# Shaping a nanobody against a Floricoccus transcobalamin-like domain

A methionine closes the chain of our target, a transcobalamin-like C-terminal domain-containing protein from Floricoccus. It shares the binding site with aromatic strand residues and largely polar loops.

Target: MKKKITLTLSLFLVISLVACSNKKSEPDKHKEETGKVNLTVKFDEKNTKEFKDIPINADSTVITVLREKVQVEESKGFITAIDGVKQDESANKFWLYKLNGEMANKGAGEQELKDGDKIYFELGSM

Starting nanobody: DVQLVESGGGLVQPGGSLRLSCAASESISNFLLVAWYRQGPGEQRELVAVIFWNDYKNYADSVKGRFTISRDNAKNMVYLLMSNLRPEDTAVYYCNRAREEPWGQGTQVTVSS

Computed backbone of the complex, before any changes:
């Protein structure tokens, strides 16, 4: 009993140090699921990824959902690449998204989500 | 529905300047982007300049160094300052959110000696 408690405390301190280092990124275990959303990312005419019934909570945004499913690169507040597929500034092509069939009104980091939302990303010509 | 209304066009001599205004019916601080387009006689509508929500700006090569896009969130206005105007800048100018229908009426800019 005492040896196990001592070893557990030592392992617990190591685990606590790891857990303390994660305090700023503590998962939202207090957040209730508020709904589910669909995400589509069209890379080109032949390559589309679809993700259905993605759980969301009150803090979920378009960018948080996107980052859960694909690799996102950002610079200066822009999504510059999704899964390695880059924007082309010289051709005025940028990663844009539609929400429920309509062109987005907000940046992906600022767009809140609700149950049933449909998110569609593609490279859009300006 | 969001309305974007263009104004500030007119007749100007080559080398002159004009400032176009784009008035929005709601807060532009939440807009993903606002862009200026232009359409010359018998031509297709082309992008001139874009300003994004984070103030990133991009320009058509034909206007770089001469035109400046800006915004004033307090006034819900987006501006296009056009300097060193040339006859080929003659067009109807439109502001829009990424080619979204419907387009406004536009504002005519005529550069003529």
């Amino acid at each position: 009993m005492k040896k196990k408690i001592t070893l557990t405390l030592s392992l617990f301190l190591v685990i606590s140090l790891v857990a303390c280092s994660n305090k700023k990124s503590e998962p939202d275990k207090h957040k209730e699921e508020t709904g589910k959303v669909n995400l589509t990312v069209k890379f080109d005419e032949k390559n589309t990824k679809e993700f259905k019934d993605i759980p969301i909570n009150a803090d979920s945004t378009v960018i948080t959902v996107l980052r859960e499913k694909v690799q996102v690169e950002e610079s200066k507040g822009f999504i510059t690449a999704i899964d390695g597929v880059k924007q082309d500034e010289s051709a005025n092509k940028f990663w844009l998204y539609k929400l429920n069939g309509e062109m987005a009104n907000k940046g992906a980091g600022e767009q809140e989500l609700k149950d049933g939302d449909k998110i569609y990303f593609e490279l859009g010509s300006m | 529905d969001v309305q974007l209304v263009e104004s500030g066009g007119g007749l100007v001599q080559p080398g002159g300047s004009l400032r176009l205004s784009c008035a929005a019916s709601e807060s532009i601080s939440n807009f993903l982007l606002v862009a200026w387009y232009r359409q010359g006689p018998g031509e297709q509508r082309e992008l001139v300049a874009v300003i994004f929500w984070n103030d990133y700006k991009n320009y058509a090569d034909s206007v770089k160094g001469r035109f400046t896009i800006s915004r004033d969130n307090a006034k819900n206005m987006v501006y296009l300052l056009m300097s060193n105007l040339r006859p080929e800048d003659t067009a109807v100018y439109y502001c829009n959110r990424a080619r979204e229908e419907p387009w406004g009426q536009g504002t005519q800019v005529t550069v003529s000696s």

All structures and binding outcomes here come from computation rather than measurement. Numbering runs sequentially along each chain. Substituted residues belong to the binder, whose binding loops are CDR1 to CDR3, and their contact partners belong to the target. Each round starts from the reference, the best design so far, which changes only where stated.

## Round 1

Problem: Leu32 in CDR1 touches target Ala104, Asn105 and Lys106; Ala98 in CDR3 touches Met103. Does changing leucine 32 to glutamine and alanine 98 to tryptophan leave affinity intact?

Solution: Predicted affinity actually increases, making this the reference. Gln32 hydrogen-bonds to the backbone of target Tyr97, and Trp98 spreads over target Leu96, Lys98, Met103, Glu122 and Gly124. Either gain could be responsible.

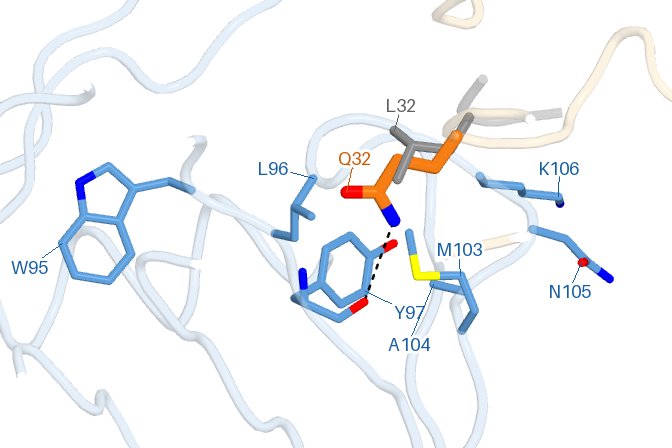
Leucine 32 (gray) to glutamine (orange), with target residues including Tyr97 and Met103 in blue. Only one of the repeated predictions is pictured each time, with dashes for its possible hydrogen bonds; the text counts only contacts that most of the models share.

## Round 2

Problem: Phe52 in CDR2 rests against Phe78 and Phe94; Arg97 in CDR3 touches Met103 and hydrogen-bonds to Asn105. How do phenylalanine 52 to arginine and arginine 97 to threonine change binding?

Solution: They severely erode predicted binding. No reliable pose emerges, but burying a charge among aromatic rings is plausibly costly.

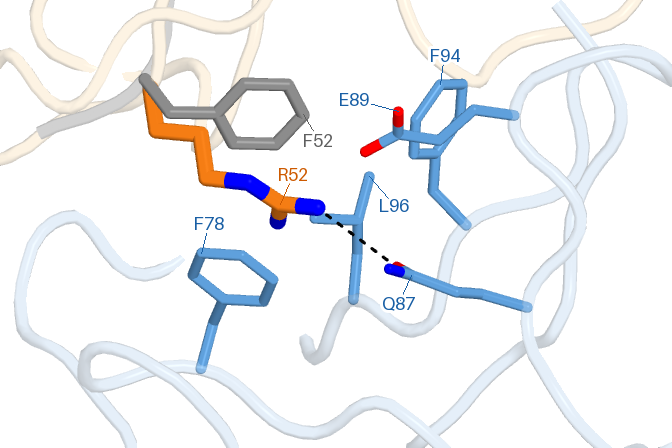
Phenylalanine 52 to arginine, near target Phe78 and Phe94.

## Round 3

Problem: Gln32 bonds to target Tyr97, and Trp98 covers the Leu96 patch. Suppose we introduce glutamine 32 to arginine and tryptophan 98 to arginine: what happens?

Solution: Predicted binding decreases. The pose is uncertain; perhaps these charges suit the partly hydrophobic surface poorly.

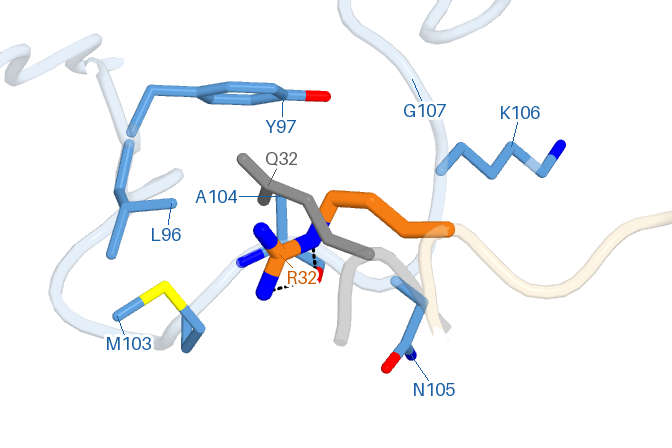
Glutamine 32 to arginine, near target Tyr97 and Met103.

## Round 4

Problem: Gln32 contacts target Tyr97 and Met103; Asn58 in CDR2 hydrogen-bonds to Asn92 and the Glu89 backbone. Is glutamine 32 to valine with asparagine 58 to leucine worth pursuing?

Solution: No, it is predicted to bind worse. Val32 touches Met103 and Leu58 touches Phe94, which probably cannot repay the lost hydrogen bonds.

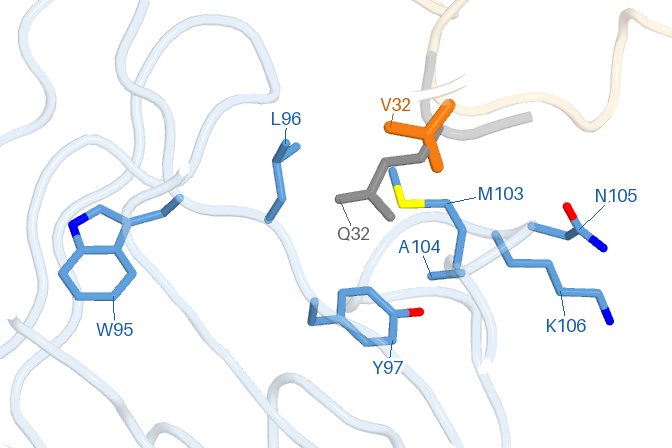
Glutamine 32 to valine, near target Tyr97 and Met103.

## Round 5

Problem: Phe31 in CDR1 pairs backbones with Asn105; Asn58 bonds to Glu89 and Asn92. How do phenylalanine 31 to serine and asparagine 58 to aspartate look?

Solution: Very poor; modelled binding deteriorates sharply. Without a trustworthy pose, repulsion between Asp58 and target Glu89 remains a guess.

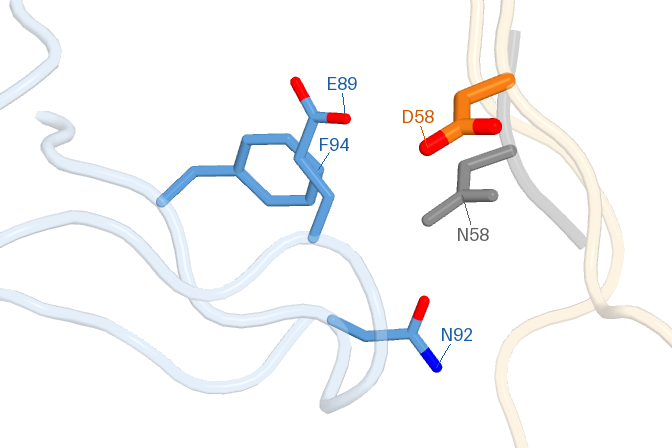
Asparagine 58 to aspartate, near target Glu89 and Asn92.

## Round 6

Problem: Tyr59 in CDR2 grazes Asn92; Arg97 contacts Met103 and Asn105. Do tyrosine 59 to arginine and arginine 97 to glutamate leave affinity intact?

Solution: Yes, predicted affinity is about the same. Glu97 keeps Met103 but loses the Asn105 bond, while binder Glu100 gains a possibly compensating salt bridge with target Lys98.

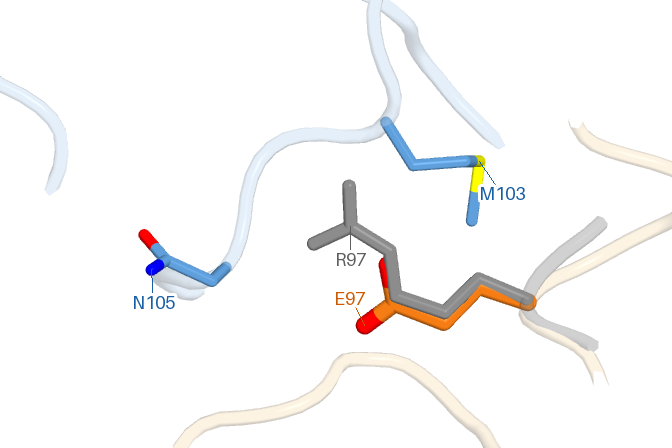
Arginine 97 to glutamate, near target Met103 and Asn105.

## Round 7

Problem: Phe31 bonds to the Asn105 backbone, and Arg99 in CDR3 to the Met126 backbone. How do phenylalanine 31 to histidine and arginine 99 to lysine change binding?

Solution: They leave predicted binding much as is. His31 keeps the backbone bond, while Lys99 touches Met126 and bonds to Ser125, so both apparently fill similar roles.

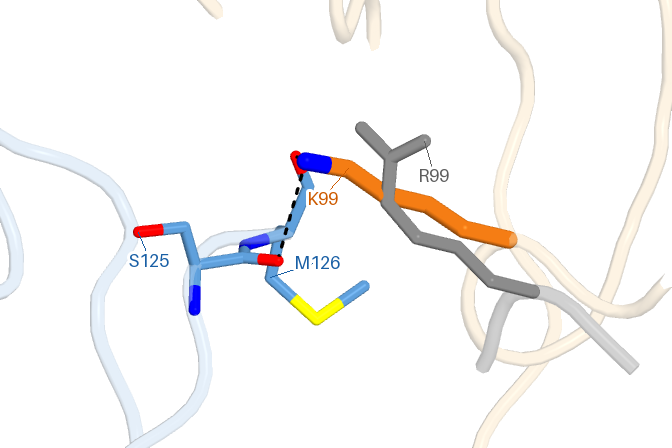
Arginine 99 to lysine, near target Ser125 and Met126.

## Round 8

Problem: In CDR2, Asn54 bonds to the Lys76 backbone; Tyr56 meets Phe78, Phe94 and Glu89. What happens with asparagine 54 to methionine and tyrosine 56 to leucine?

Solution: Computed binding stays put. Both newcomers lean on Phe78, perhaps offsetting lost hydrogen bonds with hydrophobic contact.

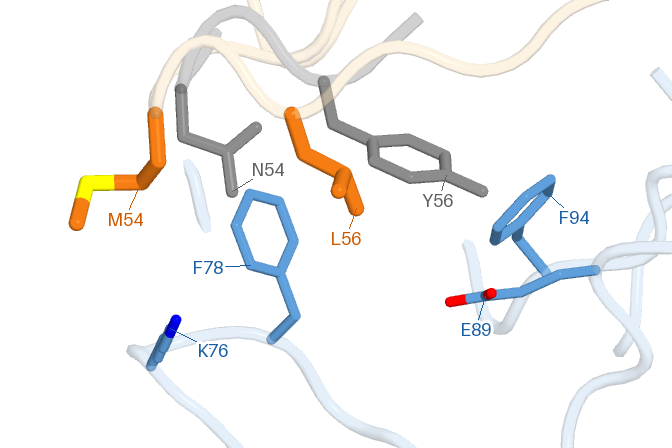
Tyrosine 56 to leucine and asparagine 54 to methionine, near target Phe78.

## Round 9

Problem: Phe52 touches Phe78 and Phe94; Arg97 contacts Met103 and Asn105. Is phenylalanine 52 to leucine with arginine 97 to glutamine worth pursuing?

Solution: Yes, it is predicted to bind better and becomes the reference. Leu52 meets Glu89 and Phe94, and Gln97 retains Met103. The pose shifts, moving Gln32 onto target Phe78 and Leu96, so the benefit may lie in the overall fit.

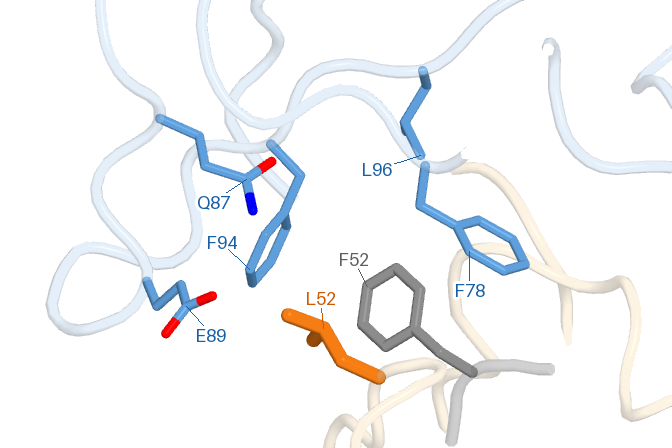
Phenylalanine 52 to leucine, near target Phe78, Glu89 and Phe94.

## Round 10

Problem: Arg99 now forms a salt bridge with Glu122 and bonds to the Ser125 backbone. How does arginine 99 to serine look?

Solution: Poor; predicted binding deteriorates. Serine only brushes Ser125 and Met126, and probably lacks the reach and charge to replace arginine.

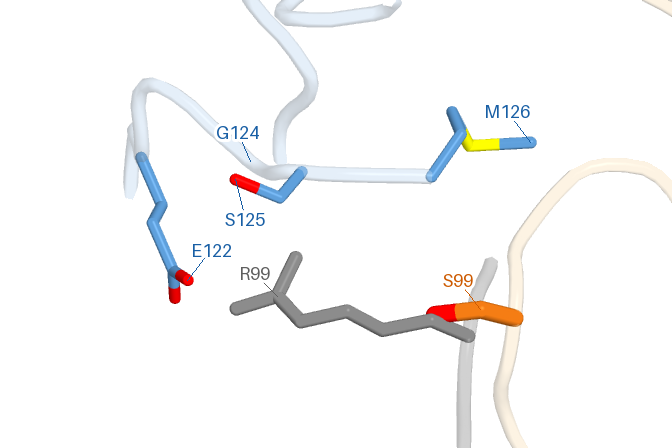
Arginine 99 to serine, near target Glu122 and Ser125.

## Round 11

Problem: Asn54 now only skims Glu89. Does asparagine 54 to leucine leave affinity intact?

Solution: Predicted affinity actually increases, and this substitution joins the reference. Leu54 settles against Gly77, whose missing side chain may leave room for close packing. The pose also shifts, perhaps contributing: binder Asn30 reaches Glu110, and Gln32 regains target Tyr97.

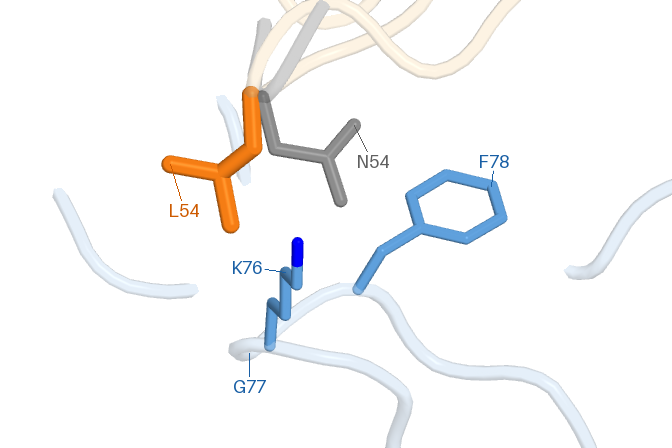
Asparagine 54 to leucine near target Gly77, with the old binder overlaid on the new pose.

## Round 12

Problem: Leu52 touches Phe78 and Phe94; Tyr56 touches Phe78 and hydrogen-bonds to Gln87 and Glu89. How do leucine 52 to arginine and tyrosine 56 to tryptophan change binding?

Solution: They greatly erode predicted binding, leaving no dependable pose. Arginine again looks unsuited to the aromatic patch, though losing tyrosine's hydroxyl could also matter.

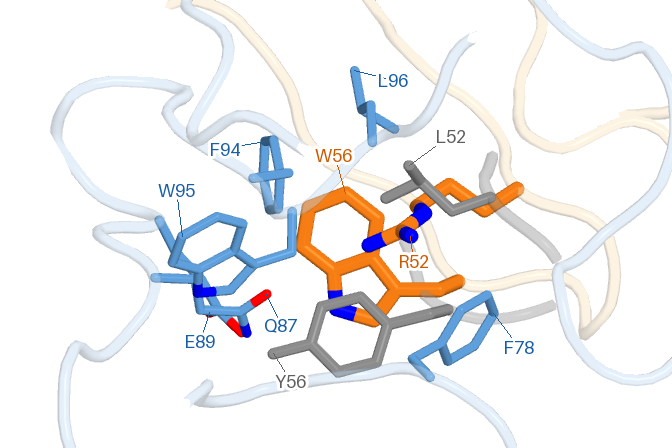
Tyrosine 56 to tryptophan and leucine 52 to arginine, near target Phe78 and Glu89.

## Round 13

Problem: Leu52 lies against Phe78 and Phe94; Trp98 covers the patch around Leu96 and Met103. What happens with leucine 52 to phenylalanine and tryptophan 98 to tyrosine?

Solution: Predicted binding increases, and both enter the reference. Phe52 additionally reaches Leu96. Tyr98 contacts Leu96, Met103 and Met126 and hydrogen-bonds to the Ser125 backbone. Fuller packing at 52 and the new bond may both help.

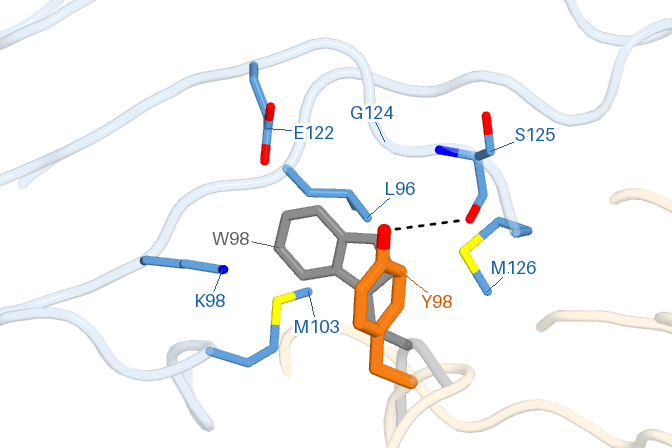
Tryptophan 98 to tyrosine, near target Leu96, Met103 and Ser125.

## Round 14

Problem: Ala35 in CDR1 scarcely reaches Met126; Leu54 rests on Gly77. Is alanine 35 to methionine with leucine 54 to threonine worth pursuing?

Solution: No, it is predicted to bind far worse. Thr54 touches Gly77 and Phe78. Met35 reaches Met126, but the binder's framework residues Tyr37 and Leu47 lose it. That suggests crowding, although threonine may share the blame.

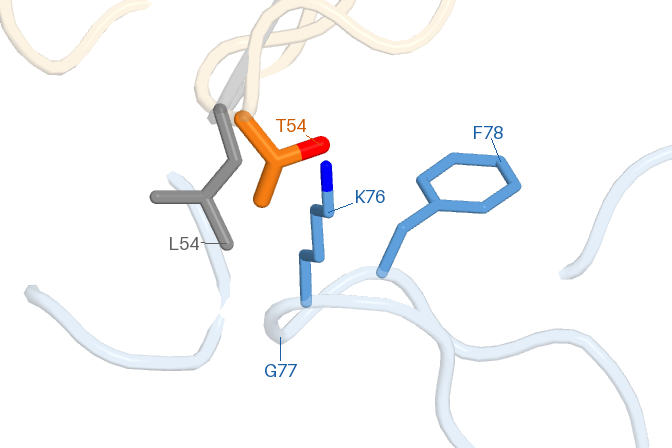
Leucine 54 to threonine, near target Gly77 and Phe78.

## Round 15

Problem: Asn30 in CDR1 contacts Lys106, Gly107 and Glu110; Gln32 bonds to target Tyr97, Ala104 and Asn105. How do asparagine 30 to serine and glutamine 32 to leucine look?

Solution: Unremarkable, with predicted binding essentially unchanged. Backbone pairing with Gly107 and Asn105 survives, and Leu32 packing against Ala104, Lys106 and Gly107 may replace glutamine's side-chain bonds.

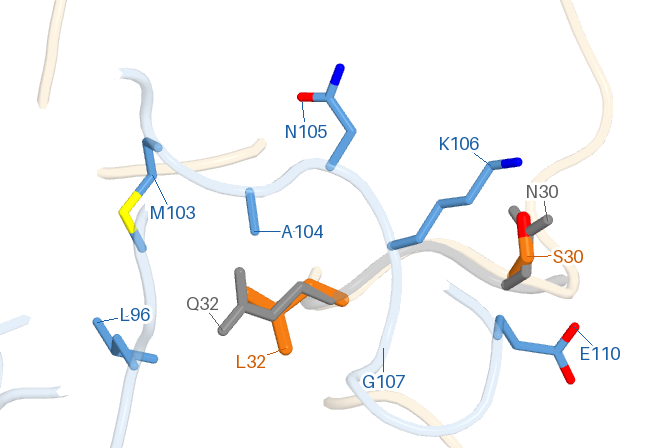
Glutamine 32 to leucine and asparagine 30 to serine, near target Asn105 and Gly107.

## Round 16

Problem: Phe31 now lightly brushes Asn105, Lys106 and Gly107. Does phenylalanine 31 to tyrosine leave affinity intact?

Solution: Yes, computed affinity is intact. Tyr31 rests on Asn105 and binder Gln97 bonds to it, but these additions bring no evident benefit.

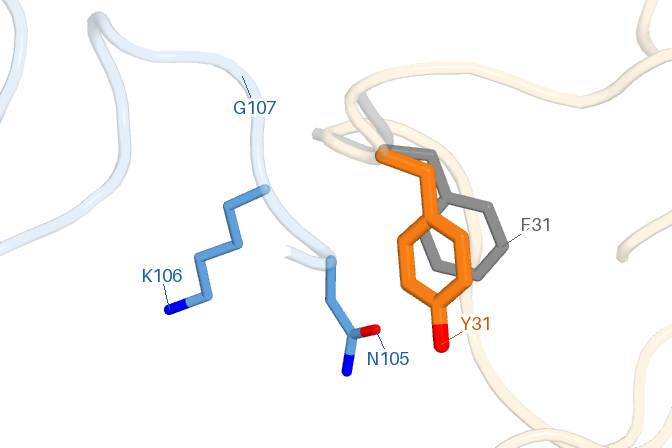
Phenylalanine 31 to tyrosine, near target Asn105.

## Round 17

Problem: Leu54 touches Gly77; Tyr98 meets Leu96, Met103 and Met126 and bonds to Ser125. How do leucine 54 to threonine and tyrosine 98 to leucine change binding?

Solution: They sharply erode predicted binding. Leu98 keeps the hydrophobic partners, but neither it nor binder Arg99 bonds to Ser125. Those losses may matter, though Thr54 also accompanies the steep drop in round 14.

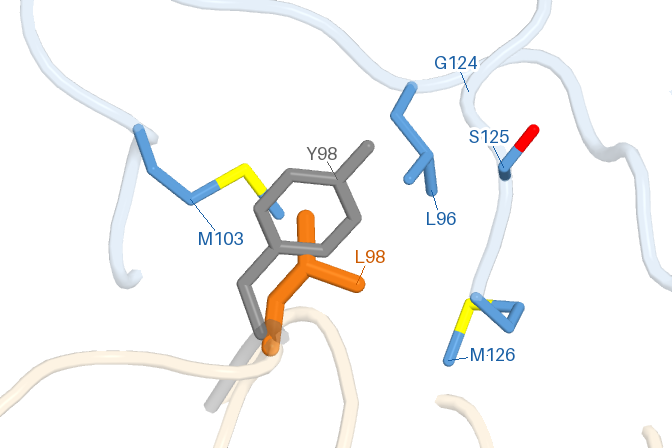
Tyrosine 98 to leucine, near target Leu96 and Ser125.

## Round 18

Problem: Trp53 in CDR2 lies across Gly107, Gly109 and Glu110; Tyr98 bonds to Ser125. What happens with tryptophan 53 to lysine and tyrosine 98 to tryptophan?

Solution: Predicted binding decreases steeply. Lys53 forms a salt bridge with Glu110 but leaves the glycines, and Trp98 lacks the Ser125 bond. Since earlier references accommodate Trp98, losing the flat ring at 53 is the likelier cause.

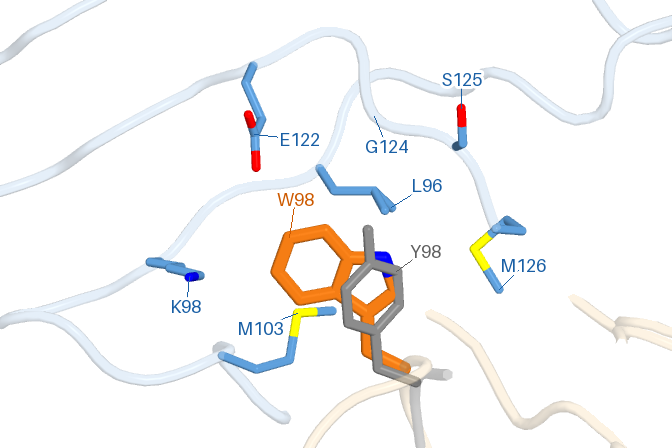
Tyrosine 98 to tryptophan, near target Leu96, Lys98 and Met103.

## Round 19

Problem: Phe52 contacts Phe78, Phe94 and Leu96; Asn58 bonds to Glu89 and Asn92. Is phenylalanine 52 to threonine with asparagine 58 to leucine worth pursuing?

Solution: No, it is predicted to bind far worse. Thr52 retains only Phe78, and Leu58 touches Glu89 and Phe94 without hydrogen bonding. Both losses plausibly contribute.

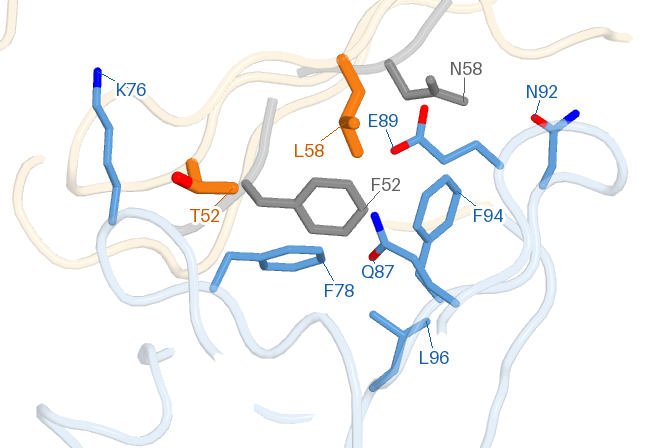
Asparagine 58 to leucine and phenylalanine 52 to threonine, near target Phe78, Glu89 and Phe94.

## What this target wants

The best design, from round 13, is predicted to bind far better than the start, with a confidently modelled interface. It carries leucine 32 to glutamine, asparagine 54 to leucine, arginine 97 to glutamine and alanine 98 to tyrosine.

Final nanobody: DVQLVESGGGLVQPGGSLRLSCAASESISNFQLVAWYRQGPGEQRELVAVIFWLDYKNYADSVKGRFTISRDNAKNMVYLLMSNLRPEDTAVYYCNQYREEPWGQGTQVTVSS

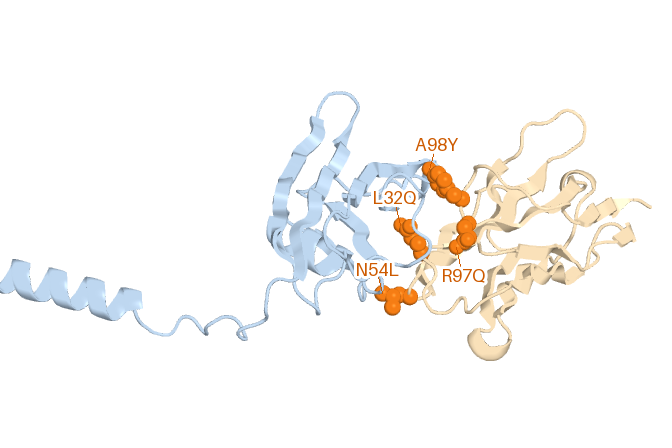
The final complex, with the target pale blue, the binder pale orange and substituted side chains as orange spheres.

The predictions favor a hydrophobic center: binder Phe52 against target Phe78, Phe94 and Leu96, with leucine also workable, and an aromatic residue at 98, where tyrosine can bond to target Ser125. Binder Leu33, Tyr37, Leu47 and Val50 surround the target's terminal Met126, while Trp53 and Leu54 cover its loop glycines.

Around that center, they favor hydrogen bonding from binder Asn58, a long, positive side chain at 99, and backbone pairing by CDR1. Binder position 32 accepts glutamine or leucine, and 31 accepts several aromatic rings.

They disfavor designs with arginine or threonine at 52, lysine at 53, threonine at 54, leucine or aspartate at 58, arginine or valine at 32, methionine at 35, arginine or leucine at 98, or serine at 99. Only the last is tested alone, so the other warnings are inferences from paired substitutions.